# Nanobody substitutions against an Ichthyocystis transporter subunit

The target was the phospholipid/cholesterol/gamma-HCH transporter ATP-binding protein from Ichthyocystis.

Target sequence: MRAFSYRAIYLSGVDFFRGQTKVLSDIGFSVGAGELVAVMGHSGCGKTTLLELVSGLLFPTKGVVEICHRNLNICTTGELFGIRRQMGILFQTGALFGDLSVFDNVAFPLRELTFLPEDAVRDLTWMKLEAVGLRSAAQLFPAELSGGMARRVALARAVALDPRVLLCDEPFSGLDPVSVRTTANLIRSVTDIFRSATMVITHNIGESIRIFDRIFLLMGGSLVFDGSSEDMFSSENEMVKNFISGKFDKSPSKSVPLSDLTLAENLRIS

Starting nanobody, numbered sequentially: QVQLVESGGGLVQVGGSLRLSCVVSGSIRYYLIMGWYRQAPGKRREMVADIFFLGFPIYAGSVKGRFTISRDNAKKTSYLQMNNVKPEDTGVYYCRLVYFSIYWGQGTQVTVSS

Folding the sequences together gives this model.
């Protein structure tokens, strides 16, 4: 049994309005160091907004968001920058710099955000590439990579600074079942090695489900389930049962779609 | 070529203190994680504390507030300061290094007696 003694992500009583529309209502949960959780739900349920709140790109209308025991609502701009350096993100789009080698992509955060000498950058970059099984590909460029290799490089870059929080935005999208299993196992392995509090936004309830310590189900802006995958599949809650079976379609109102501009695009340059 | 040698184990009374040391051989300047794990009789090896090269320690809930991990780069040594020890802290304590591979020491026995 994994011990999750350090809560790197903590939300309590969180509401969020986008204009007049309540997007999130009374959201509360925590994620500990070394804990790997999924946030699931249909399009438009508030998953992207939740990711933006955890990253500090948005601030709650009500309630508390703490990252690494710092309340984001009262942080200065400088404090928020420091908290963001404790975050890594695996982007849905991959987002590798095409003009940089694999090595240089993974080294980029170390070079831009630390004062480490180049021999340290080199050694740490090699070790991160080894952790994702791509040391031999270090000289390649993104155009030369398979989709699976590109995901591994992006993950190595996301953990380049040993982040306390790792956010993965739809990391299984577009993958066949074997590739989903491989990517899921890699995310599990990285979480275990680096002890990150890892939150994965996903709708995949098949090949990936077994890696998660806990699953959060978000419906209509509310958290309707928080438990293990085993608890989820044995749940008596009709909303949970309907989500698992694919029967939840009771009025997917065409409410304003959440922006598809990802957290990744806002953080990639920062 | 990389070897980890633990020392500082022994008998300690409940409520007492003990300091474990782990010396890393070789020319290692940079690493991902140094850590301390323990194994009680009949149980699986469990994490006690990890410290990352880039800066922060993580502790098992059972030891948080009582144990402190630290390091001395000049001596290539990591330390586990064990304060206010309890009988459940009894076990073999292993030093762990995550470098290009995972390396383990041979262990040092800690026995907490009343």

All structures and binding changes came from a model's predictions for each mutant, and none was measured.

## CDR1 and CDR2

The first mutant was Y30T/L32V/I58T/Y99R. Binder Tyr30 had hydrogen-bonded to target Asp119, while Leu32 lay against target Met127, Lys128 and Phe194, Ile58 against target Ala33 and Arg195, and Tyr99 against target Met127. The mutant was predicted to bind worse, so the starting design remained the template. It could not be placed reliably, and no single substitution could be blamed.

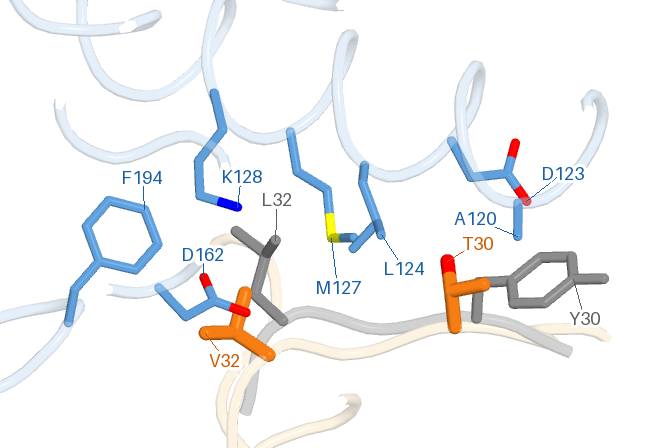
Y30T and L32V near target Asp123, Met127 and Phe194, with old side chains gray, new ones orange and target residues blue. Here and below, any dashes link polar atoms that lie close in one sampled model; the text counts only contacts that most of the models share.

L54Y/F56L changed CDR2, where Leu54 had touched target Leu116, Leu161 and Asp162, and Phe56 target Arg164. With these substitutions, the complex was expected to form less readily. Its geometry was uncertain, though tyrosine may have been too bulky beside the target leucines.

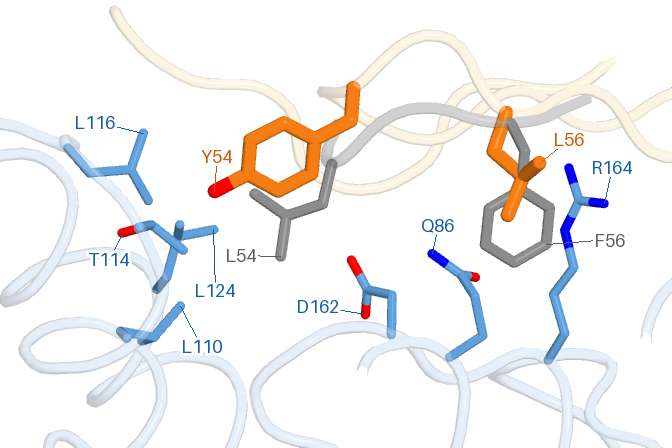
L54Y/F56L overlaid on the template's pose, near target Leu116, Asp162 and Arg164.

R29G replaced the CDR1 arginine that formed a salt bridge with target Asp119. Affinity was estimated to be lower than the template's. No dependable pose emerged, but glycine cannot pair with a carboxylate and may also have loosened the loop.

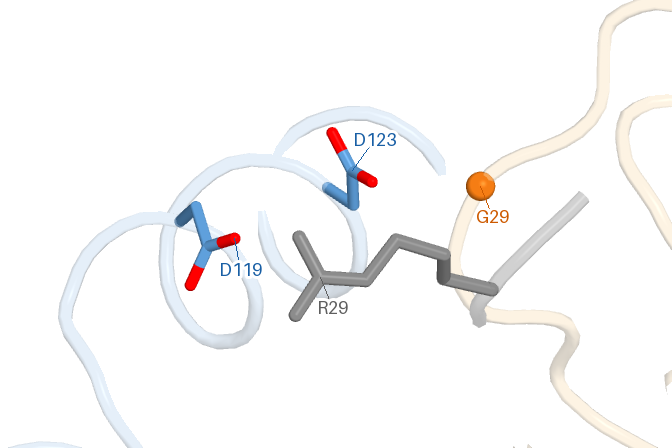
R29G beside target Asp119 and Asp123.

Y30F/L32I/L54R/Y99N altered Tyr30 at target Asp119, Leu32 and Tyr99 at target Met127, and Leu54 at target Leu116 and Leu161. Predicted binding deteriorated, and the placement was doubtful. Losing the Tyr30 hydroxyl or putting a charge among leucines could have contributed, but neither was tested alone.

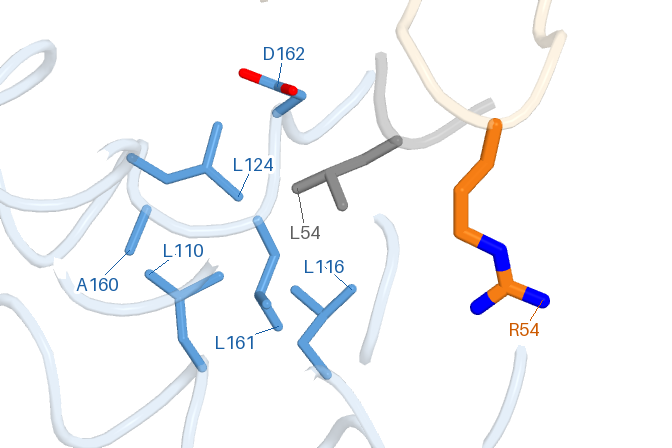
L54R overlaid on the template's pose, near target Leu116, Leu161 and Asp162.

## The aromatic residues of CDR2 and CDR3

F100I replaced a CDR3 ring that rested on target Trp126, Met127 and Arg135. Against the template, the mutant was modelled as the weaker binder. Its contacts were unresolved, but isoleucine plausibly covered this patch less fully than a flat ring.

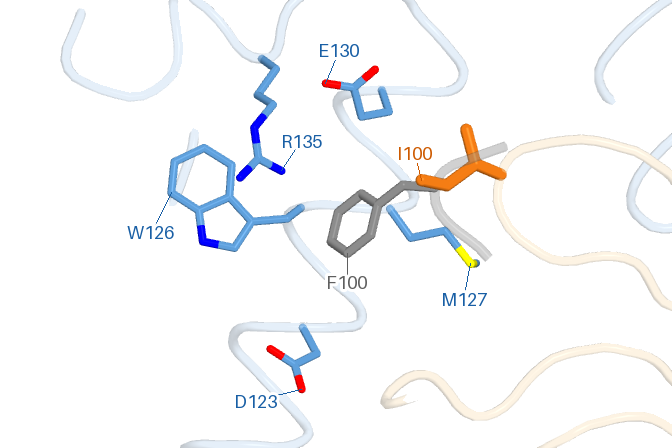
F100I near target Trp126, Met127 and Arg135.

F52I changed the CDR2 phenylalanine lying against target Asp162, Phe194 and Arg195. The mutant was predicted to bind worse. It had no reliable pose, although a smaller, branched side chain may have left this space underfilled.

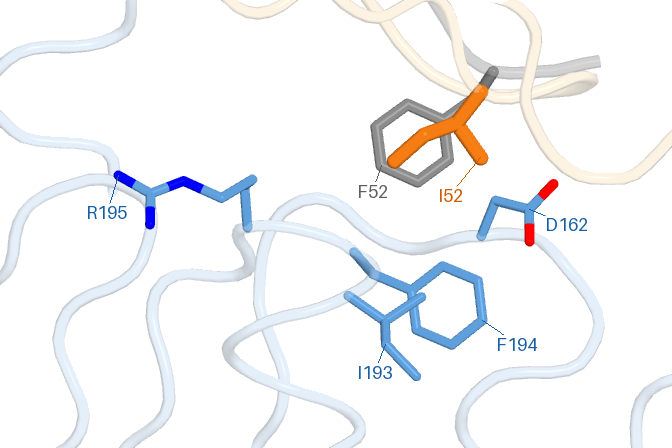
F52I among target Asp162, Phe194 and Arg195.

Y99V exchanged the CDR3 tyrosine that leaned on target Met127. With valine there, the complex was expected to form far less readily. The arrangement was uncertain, but valine was perhaps too short to reach the methionine.

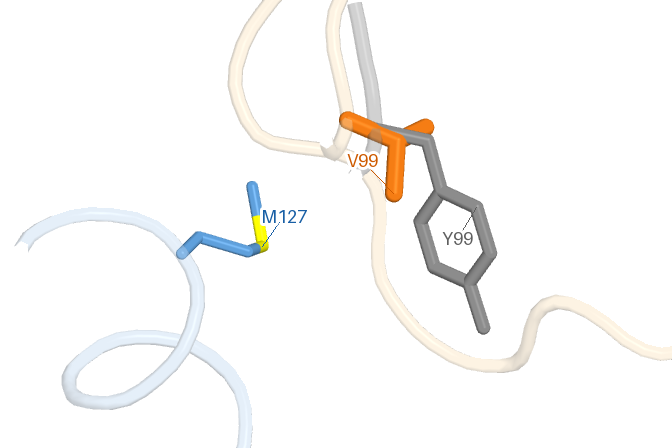
Y99V beside target Met127.

F52Y added a hydroxyl to the ring contacting target Asp162, Phe194 and Arg195. Estimated affinity fell below the template's, with no trustworthy placement. The hydroxyl may have crowded the site or been buried without a partner.

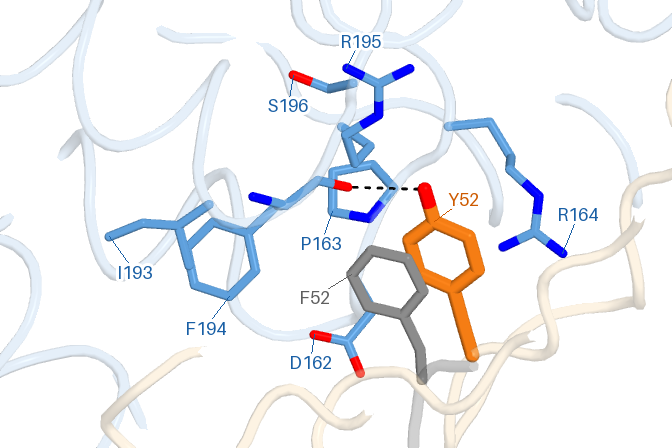
F52Y near target Asp162, Pro163, Phe194 and Arg195.

R29Y/L32Y/F52I/I58Q changed Arg29, the partner of target Asp119, along with Leu32 and Phe52 on target Phe194 and Ile58 on target Arg195. Computed binding deteriorated, and no clear pose was found. F52I had already been unfavorable alone, and removing the charge at position 29 may also have mattered.

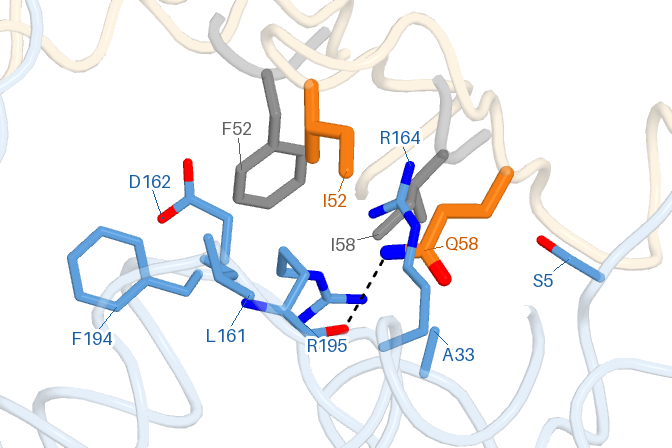
I58Q and F52I near target Ala33, Arg164, Phe194 and Arg195.

F52Y/F100G altered both Phe52, beside target Phe194, and Phe100, on target Trp126, Met127 and Arg135. Compared with the template, still the starting design, predicted binding was far weaker. Contacts could not be assigned, but removing the Phe100 ring probably compounded the cost of F52Y.

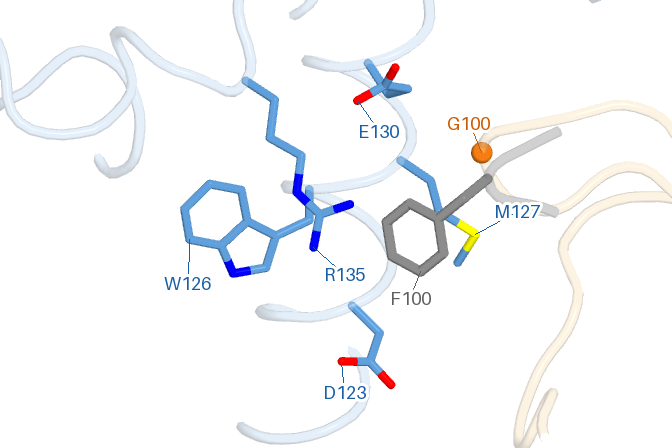
F100G overlaid on the template's pose, near target Trp126, Met127 and Arg135.

Y99R put arginine in place of the tyrosine on target Met127. This mutant was predicted to bind far better and became the template. Arg99 kept the methionine contact and added a salt bridge to target Asp123. Its long chain probably supplied the reach that valine lacked while bringing a positive charge to the acidic helix. The first mutant had also carried Y99R, where the accompanying substitutions apparently masked its benefit.

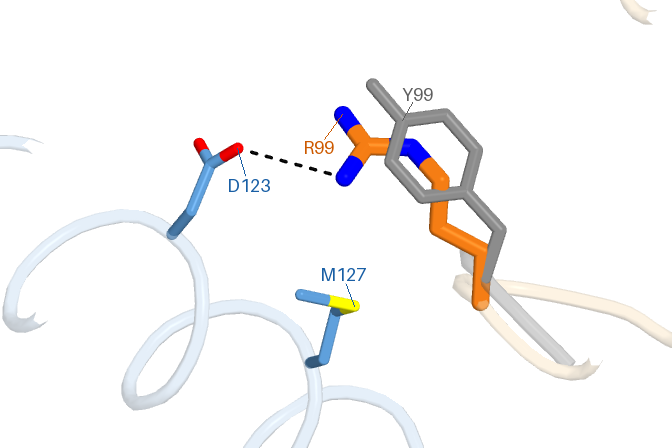
Y99R beside target Asp123 and Met127.

F100H, made with Arg99 in place, changed the ring that now touched target Trp126, Met127, Glu130 and Arg135. The complex was expected to form far less readily, so Phe100 was kept. His100 retained the other contacts but lost target Arg135, and the binder shifted. A smaller, more polar ring seemed a poor match for this patch.

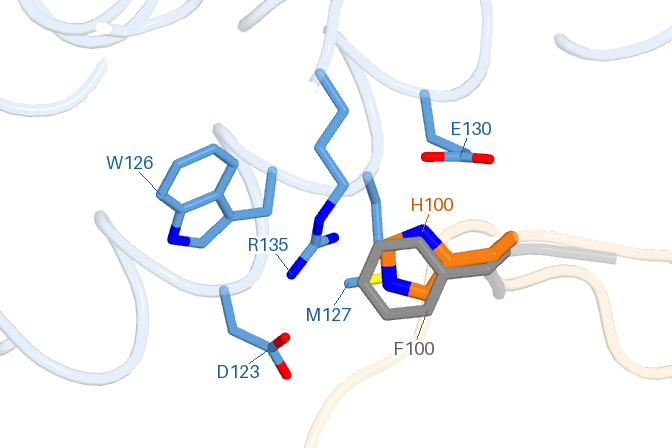
F100H near target Trp126, Met127, Glu130 and Arg135.

## CDR1 at target Asp119 and Ile193

R29K/I33S changed the arginine paired with target Asp119 and the isoleucine touching target Ile193. Affinity was estimated to be higher than the template's, and both substitutions were carried forward. Lys29 preserved the salt bridge, suggesting that either positive side chain could serve. Ser33 made no consistent contact, while binder Phe52 now reached target Ile193. Binder Arg99 lost its bridge to target Asp123, so that pairing was apparently dispensable here. These contacts did not readily explain the gain.

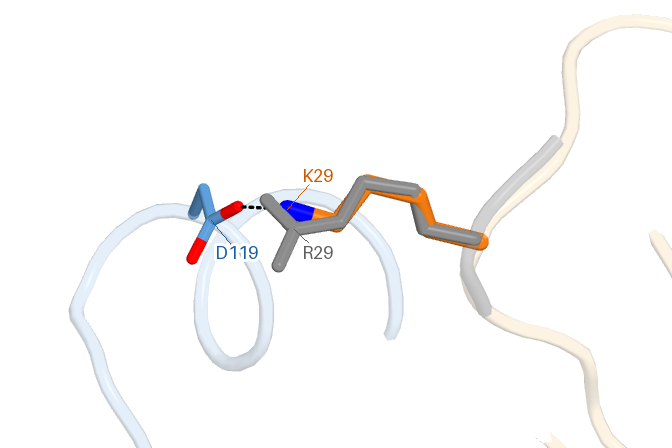
R29K beside target Asp119.

## CDR2 around target Arg164

P57E replaced a proline that only grazed target Arg164. Predicted binding improved, and Glu57 joined the template. It merely brushed target Met1, Arg2 and Ala3. Meanwhile, binder Phe52 left target Ile193, and binder Leu54 lost both its contact with target Leu116 and a backbone hydrogen bond to target Asp162. The contacts did not account for the result, though removing proline may have freed the backbone.

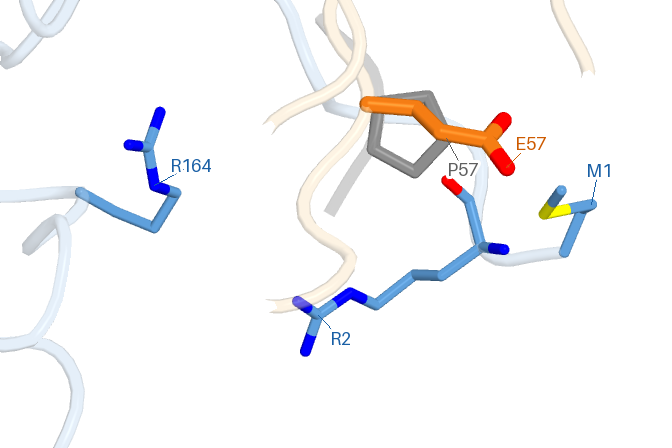
P57E near target Met1, Arg2 and Arg164.

L32I/F56R/I58D/V98L spanned all three binder loops. Leu32 had touched target Met127, Lys128 and Phe194, Phe56 target Arg164, and Ile58 target Arg195, while Val98 scarcely reached target Ile193. Against the template, the mutant was modelled as the tighter binder and replaced it.

Ile32 kept the same partners, and the longer Leu98 settled against target Ile193. Arg56 hydrogen-bonded to the target backbone at Asp162, Pro163 and Phe194 while lying against target Arg164. Asp58 formed a salt bridge with Arg164, possibly offsetting the repulsion between the two arginines. Binder Glu57 gained a backbone hydrogen bond to that same target residue, Leu54 regained target Leu116, and Phe52 lost target Phe194. The polar network and added packing were both plausible causes, but no substitution was isolated.

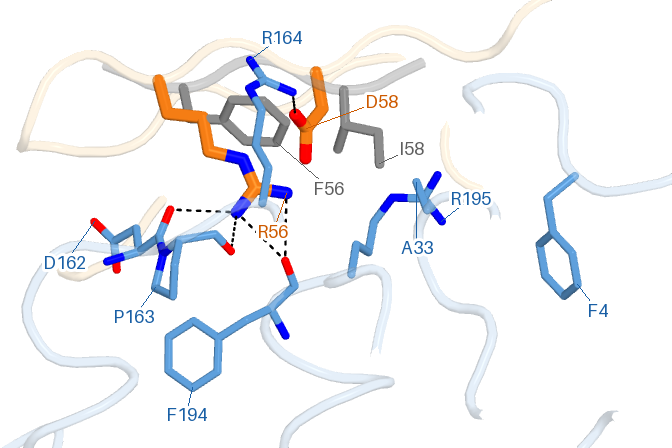
F56R and I58D near target Asp162, Pro163, Arg164 and Phe194.

## The whole interface

The best design carried R29K/L32I/I33S/F56R/P57E/I58D/V98L/Y99R. It was predicted to bind far better than the starting nanobody, with a confidently modelled interface.

Final sequence: QVQLVESGGGLVQVGGSLRLSCVVSGSIKYYISMGWYRQAPGKRREMVADIFFLGREDYAGSVKGRFTISRDNAKKTSYLQMNNVKPEDTGVYYCRLLRFSIYWGQGTQVTVSS

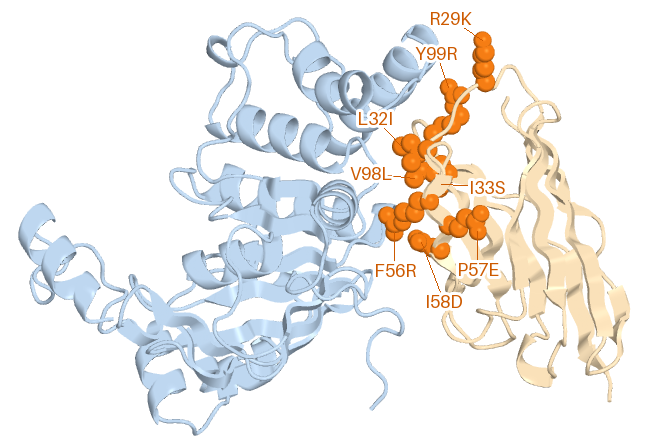
The final complex, with the target pale blue, the binder pale orange and side chains that differ from the start as orange spheres.

Along the target helix from Asp119 to Glu130, the predictions favored a positive charge at binder position 29, arginine at 99 and phenylalanine at 100, with Tyr30 and an aliphatic residue at 32 retained. At the target loop around Asp162, they favored binder Phe52 and, on evidence from combined substitutions only, Leu54, a hydrogen-bond donor at 56 and an acid at 58. Glutamate was preferred to proline at 57, and leucine at 98 supplied packing against target Ile193.

The predictions argued against glycine at 29, valine at 99, isoleucine or tyrosine at 52, and smaller or more polar side chains at 100. Overall, they favored keeping the phenyl rings at 52 and 100 and surrounding them with side chains able to reach the target's charges and exposed backbone.